# Tuning a minibinder against an archaeal ribonuclease P protein

The target is ribonuclease P protein component 1, from Archaea: MSDEIHMPWLARSITVLESSDPTLVGLSGTILNETRRTIHVQTGEGEVRLAKNVITFTIDSGDSIDGSTVTQRPEDRINRRYRRD

The starting design is an 86-residue minibinder: QNYAEILKDGSIVEFHDKGFINIETEVNGKPLFIRIATPKSQSKKLIKKIIKIVKKGLKQIRAAKGNSYYIDNAIDDMVDELEKLQ

Here is the predicted structure of the unmutated complex.
């Protein structure tokens, strides 16, 4: 649980804890995909793409993640040694 | 939602005075909603800059012809450009 920032997020649950968009607080759903700047979430009301820098969130029951600190491609985020080649 | 702009391609940009926008569009026959932080400013000059950036990104999305790699890049670039306004 404590190492969620080093794991794939695809198909896992996301819950938004804080956001500059107050309508996102408490939003939860299934992660469909991730890009360098966004997380794609399937909610009960449809698919939404959230800029990572607009949210603080959790993956499943893990620790809080500040989205502005994880604005890398998934493969770069997971690899702590900053995959160079 | 405090203000909405309807674009030529039918997409909608909703401006919210809490400092974010919602972009409503359609890709591959499915609705797509994009939530992006923006400055809280209500100036008409800033709104025009935001719309210009969004229109450019949406044009790139249309040019992608449904290819998810290019769509994802266009959205990432749009977020980059909007972040520079802050």
């Amino acid at each position: 649980m404590s190492d969620e920032i080093h794991m794939p997020w695809l198909a896992r649950s996301i819950t938004v804890l804080e956001s500059s968009d107050p309508t996102l607080v408490g939003l939860s759903g299934t992660i469909l995909n991730e890009t360098r700047r966004t997380i794609h979430v399937q909610t009960g009301e449809g698919e939404v793409r959230l800029a990572k820098n607009v949210i603080t969130f959790t993956i499943d029951s893990g620790d809080s993640i500040d989205g502005s600190t994880v604005t890398q491609r998934p493969e770069d985020r997971i690899n702590r040694r900053y995959r160079r080649d | 939602q405090n203000y909405a702009e309807i674009l030529k391609d039918g997409s909608i940009v909703e401006f919210h005075d809490k400092g974010f926008i919602n972009i409503e569009t359609e890709v591959n026959g499915k609705p797509l909603f994009i939530r992006i932080a923006t400055p809280k400013s209500q100036s008409k000059k800033l709104i025009k800059k935001i719309i210009k950036i969004v229109k450019k990104g949406l044009k790139q999305i249309r040019a992608a012809k449904g290819n998810s790699y290019y769509i994802d890049n266009a959205i990432d670039d749009m977020v980059d450009e909007l972040e520079k306004l802050q």

The site centers on a target strand, where R49 and A51 form backbone hydrogen bonds with the binder's fourth strand. On one side, target D21, P22 and L24 form a patch of acidic and nonpolar surface. On the other, a target loop carrying T35, R36 and R37 faces the acidic side of the binder's second helix.

All structures and binding effects here are computed estimates, and none has been tested experimentally. Each mutant is compared with the parent sequence, meaning the best design up to that point.

## 1. L32P

On a quick pass, L32P seems to hurt predicted binding. Binder L32 sits in the fourth strand and rests against target E47 and R49, while the mutant has no reliable bound position. Proline lacks a backbone NH and restricts the chain's shape, so it may distort the strand just where pairing with the target begins. The parent sequence stays.

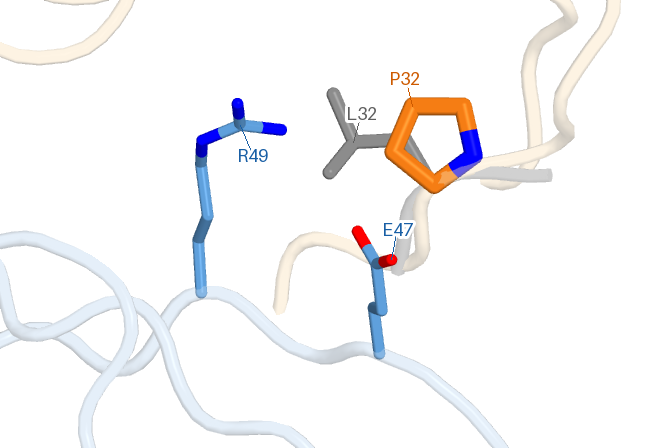
L32P beside target E47 and R49, with the old side chain in gray, the new one in orange and target residues in blue. These views use one predicted model apiece and draw its polar contacts as dashes; the discussion ignores those that don't recur across predictions.

## 2. D76P

With D76P, predicted binding goes sharply down. From the second helix, binder D76 hydrogen-bonds to target T35 and to the backbone of R36 and R37. The mutant cannot be placed with confidence. Proline removes the carboxylate that holds this loop and probably disturbs the helix too, so either effect could be responsible. D76 is kept.

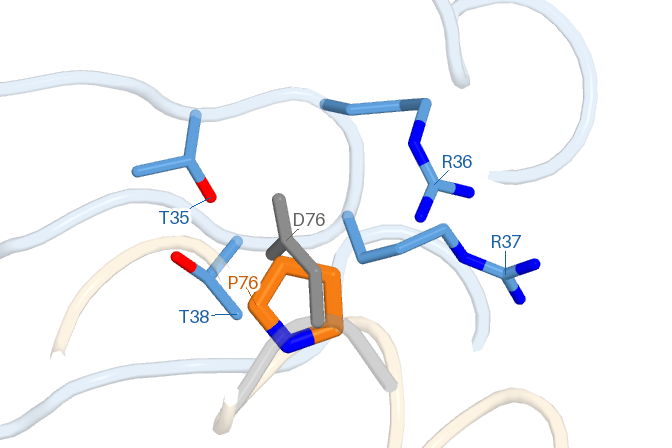
D76P, with the mutant laid onto the earlier design's pose, near target T35, R36, R37 and T38.

## 3. F20L

The binder with F20L is expected to bind far less avidly than the parent sequence. Binder F20, in the third strand, lies against target D21 and P22, and with leucine the docking becomes uncertain. Leucine is still hydrophobic, which suggests that the size or flat face of the ring matters here. The replacement is dropped.

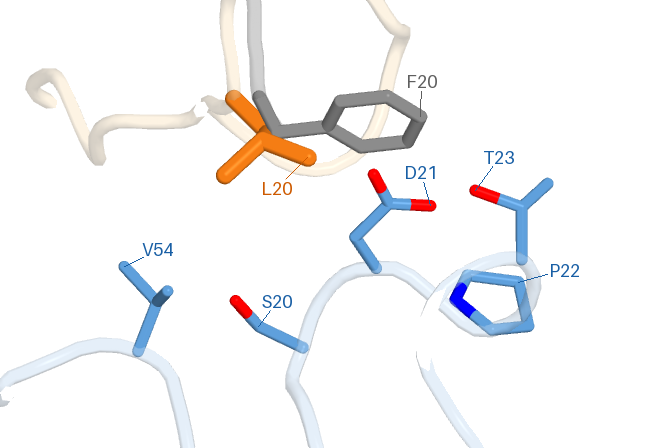
F20L with target S20, D21, P22, T23 and V54.

## 4. I34K

For complex formation, the computed consequence of I34K is a large loss. Binder I34, in the fourth strand, supports the side chain of target R49, and no dependable complex emerges with lysine. A likely reason is that a branched, nonpolar residue well suited to strands gives way to a positive charge beside an arginine. I34 remains.

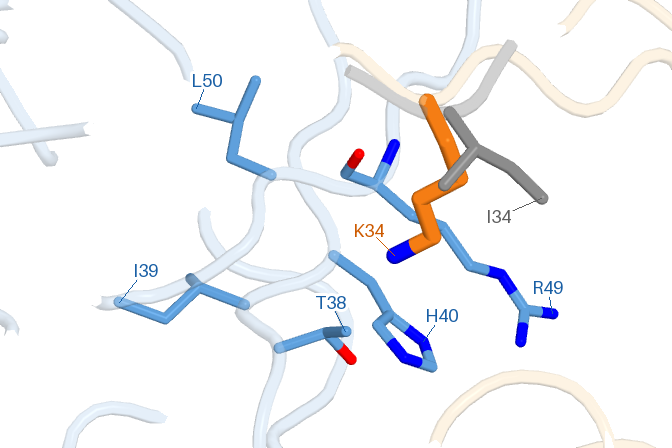
I34K, with the mutant laid onto the earlier design's pose, near target T38, H40, R49 and L50.

## 5. K30Q and R35E

Should K30Q and R35E be adopted, the target is predicted to be held more weakly. Both lie in the binder's fourth strand. K30 only grazes target E47, whereas R35 forms a salt bridge with target D21, leans on L24 and L50, and pairs its backbone with R49 and A51.

The mutant's placement is unresolved. Glutamate next to target D21 could be repulsive, but the effects of the two replacements cannot be separated. Neither is kept.

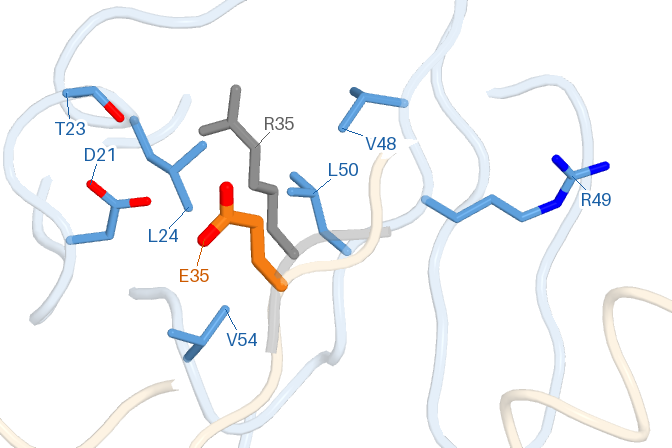
R35E among target D21, T23, L24, R49 and L50.

## 6. R35L

A first look at R35L suggests severe harm to predicted binding. Leucine could in principle preserve the nonpolar contact of binder R35 with target L24 and L50, but it cannot form the salt bridge to D21. No convincing bound arrangement appears, so hydrophobic contact alone seems insufficient. The parent sequence keeps its arginine.

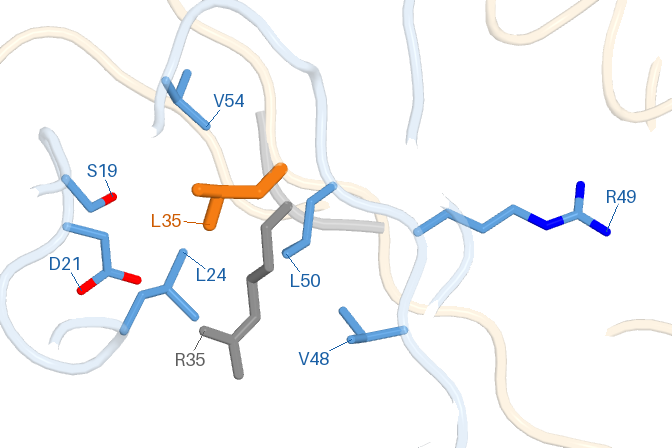
R35L with target D21, L24, R49 and L50.

## 7. V79I

With V79I, predicted binding stays about where it was. Binder V79, in the second helix, touches target R37 and A51, and isoleucine meets the same residues. There appears to be room for the extra carbon but little to gain from it, and the parent sequence is unchanged.

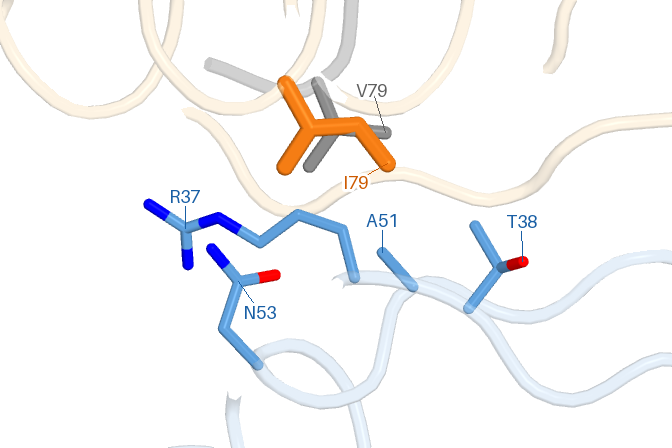
V79I near target R37, T38, A51 and N53.

## 8. K18T

The binder with K18T is predicted to bind more avidly than the parent sequence. In a binder loop, K18 rests against target P22. Threonine instead hydrogen-bonds to the backbone of target S20, and neighboring binder G19 gains a backbone hydrogen bond to S20 as well. The short polar side chain may let the loop settle more snugly. K18T is carried forward.

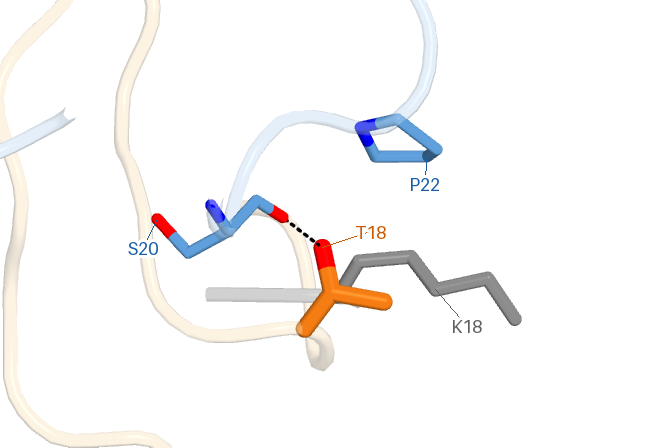
K18T beside target S20 and P22.

## 9. F33S

The modeled consequence of F33S is a large gain in complex formation. Binder F33, in the fourth strand, makes a backbone hydrogen bond with target R49, and serine preserves it. Elsewhere, binder D80 comes into close contact with target R37.

These small changes do not explain so large a gain. Removing a bulky ring might help the paired strands fit together, but that is conjecture. F33S joins the parent sequence.

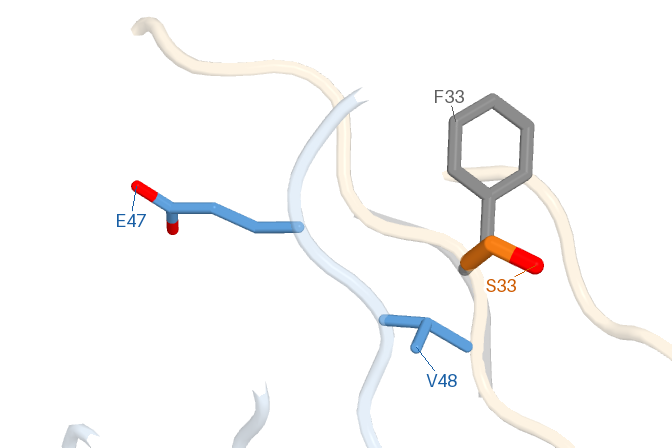
F33S next to target E47 and V48.

## 10. R35Q

If R35Q is adopted, the expected hold on the target is much weaker. In the current parent sequence, binder R35 hydrogen-bonds to target T23 in addition to its D21 salt bridge and its other contacts. The glutamine mutant finds no well-defined position. Glutamine can form hydrogen bonds, but it is shorter and neutral, which points to a need for arginine's charge and reach. R35 stays.

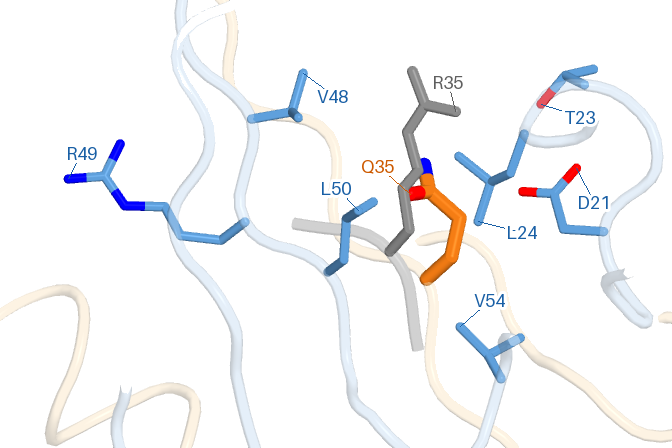
R35Q among target D21, T23, L24 and L50.

## 11. K30M and L32M

At a glance, K30M with L32M seems to hurt modeled binding badly. In the binder's fourth strand, position 30 loses its faint contact with target E47. Binder L32 lies against target H40 and R49, while methionine retains only R49. Branched leucine may fill this spot better than flexible methionine, though the loss cannot be assigned to either replacement alone. Both are discarded.

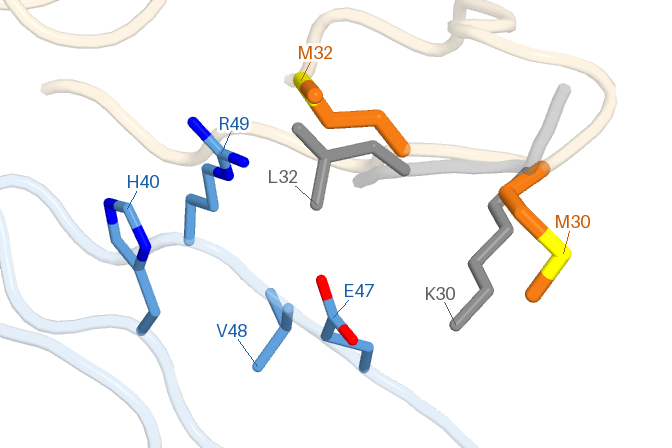
K30M and L32M with target H40, E47, V48 and R49.

## 12. A37P

With A37P, computed binding goes down. Binder A37, in the fourth strand, sits against target N53 and V54, and proline does the same. However, binder E83 loses its hydrogen bond to target N53. The rigid ring may shift the local geometry enough to cost that bond. The parent sequence stands.

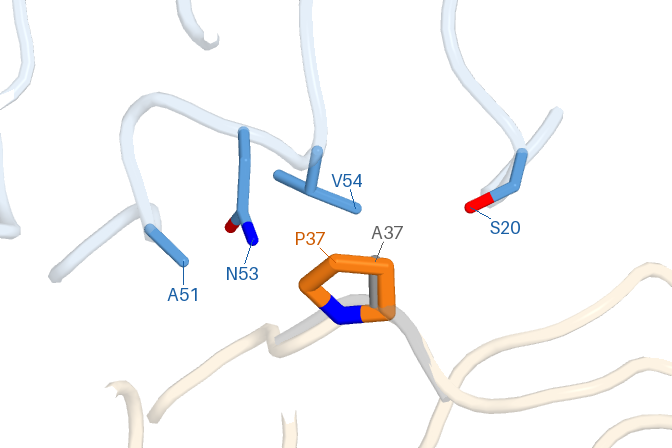
A37P near target S20, A51, N53 and V54.

## 13. R35G

The binder with R35G is expected to bind much less avidly than the parent sequence. Glycine removes the whole side chain that reaches target D21, T23, L24 and L50, and the mutant has no trustworthy docked structure. Added flexibility may loosen the strand, but leucine and glutamine also fare badly, so losing arginine is the simplest shared explanation. R35G is set aside.

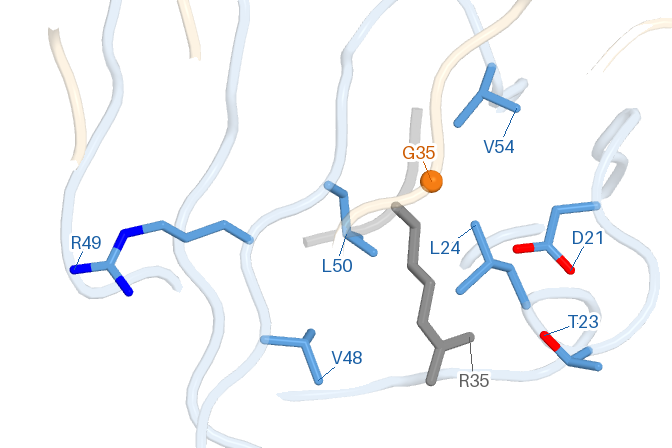
R35G with target D21, T23, L24 and L50.

## 14. A37P and S68K

Together, A37P and S68K bring a predicted gain in complex formation. Binder P37 again keeps alanine's contacts with target N53 and V54, and binder E83 again loses its bond to N53. In the second helix, binder S68 has no consistent partner on the target, whereas the longer lysine reaches target N33 and hydrogen-bonds to it.

Since A37P alone is unfavorable in the same parent sequence, S68K probably supplies the gain, although it is not tried without the proline. Both replacements are carried forward.

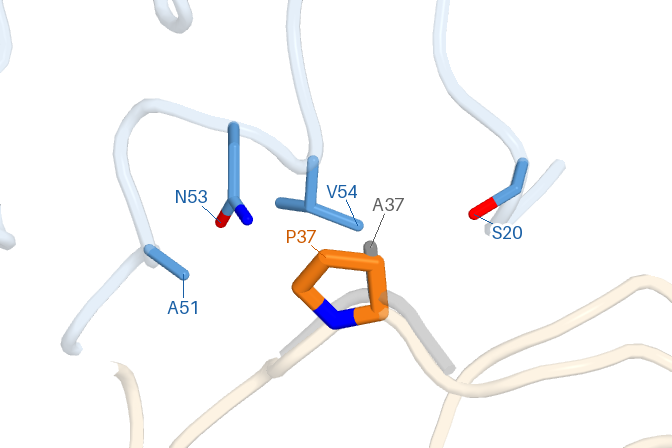
A37P in the double mutant, near target S20, A51, N53 and V54.

## 15. D80K

Should D80K be adopted, the target is expected to be held far more weakly. Binder D80, in the second helix, forms salt bridges with target R36 and R37. With lysine, the binder's position on the target is in doubt, plausibly because a positive charge now faces those arginines and turns attraction into repulsion. D80 is retained.

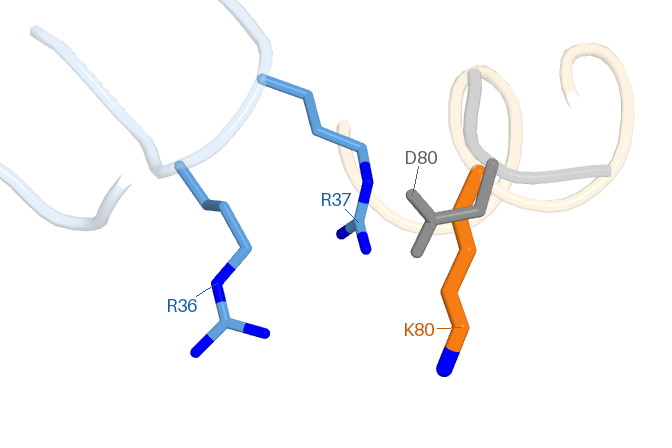
D80K beside target R36 and R37.

## 16. T18H and G19N

On a quick read, T18H with G19N seems to weaken predicted binding. Binder T18 in the loop and G19 at the start of the third strand both hydrogen-bond to target S20. Histidine makes no lasting target contact, and asparagine only brushes S20. The turn may need small residues or glycine's backbone freedom, but this mutant cannot show which replacement matters. Neither is adopted.

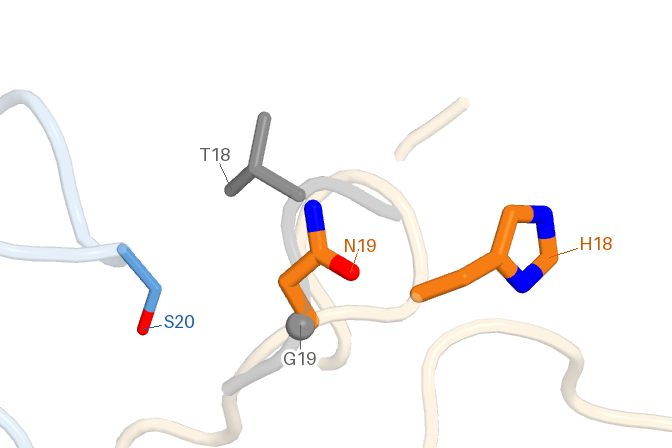
T18H and G19N near target S20, with the old binder laid onto the new pose.

## The final design

The best design overall is mutant 14, which carries K18T, F33S, A37P and S68K: QNYAEILKDGSIVEFHDTGFINIETEVNGKPLSIRIPTPKSQSKKLIKKIIKIVKKGLKQIRAAKGNKYYIDNAIDDMVDELEKLQ

It is predicted to bind far better than the starting design, and its interface is modeled with confidence.

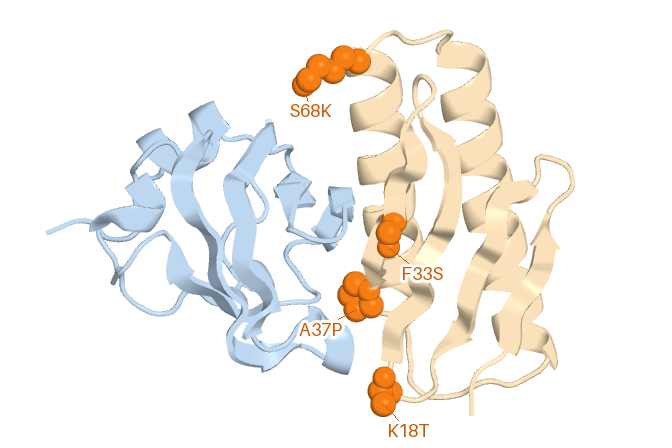
The whole final complex, with the target in pale blue, the binder in pale orange and the side chains that differ from the start as orange spheres.

## What this target wants

The predictions favor a binder strand that pairs with the backbone of target R49 and A51. On that strand, they favor arginine at position 35, where it can bridge to target D21 while lying along L24 and L50. Branched nonpolar residues at binder positions 32 and 34 flank target R49. Position 33 bonds through its backbone and does much better with serine than with phenylalanine.

On the binder's second helix, the models favor an acidic face, with D76 holding the target's T35 to R37 loop and D80 pairing with its arginines. Binder D72, D77 and E83 add salt bridges, though they are never varied. Valine and isoleucine serve about equally at position 79, and lysine at 68 appears to extend the interface to target N33. Near target S20 and D21, the preferred binder residues are threonine at 18, glycine at 19 and phenylalanine at 20.

The predictions argue against replacing binder R35, against lysine at 34 or 80 where it faces target arginines, and against proline at 32 or 76. Proline at 37 is unfavorable alone and comes out ahead only alongside S68K.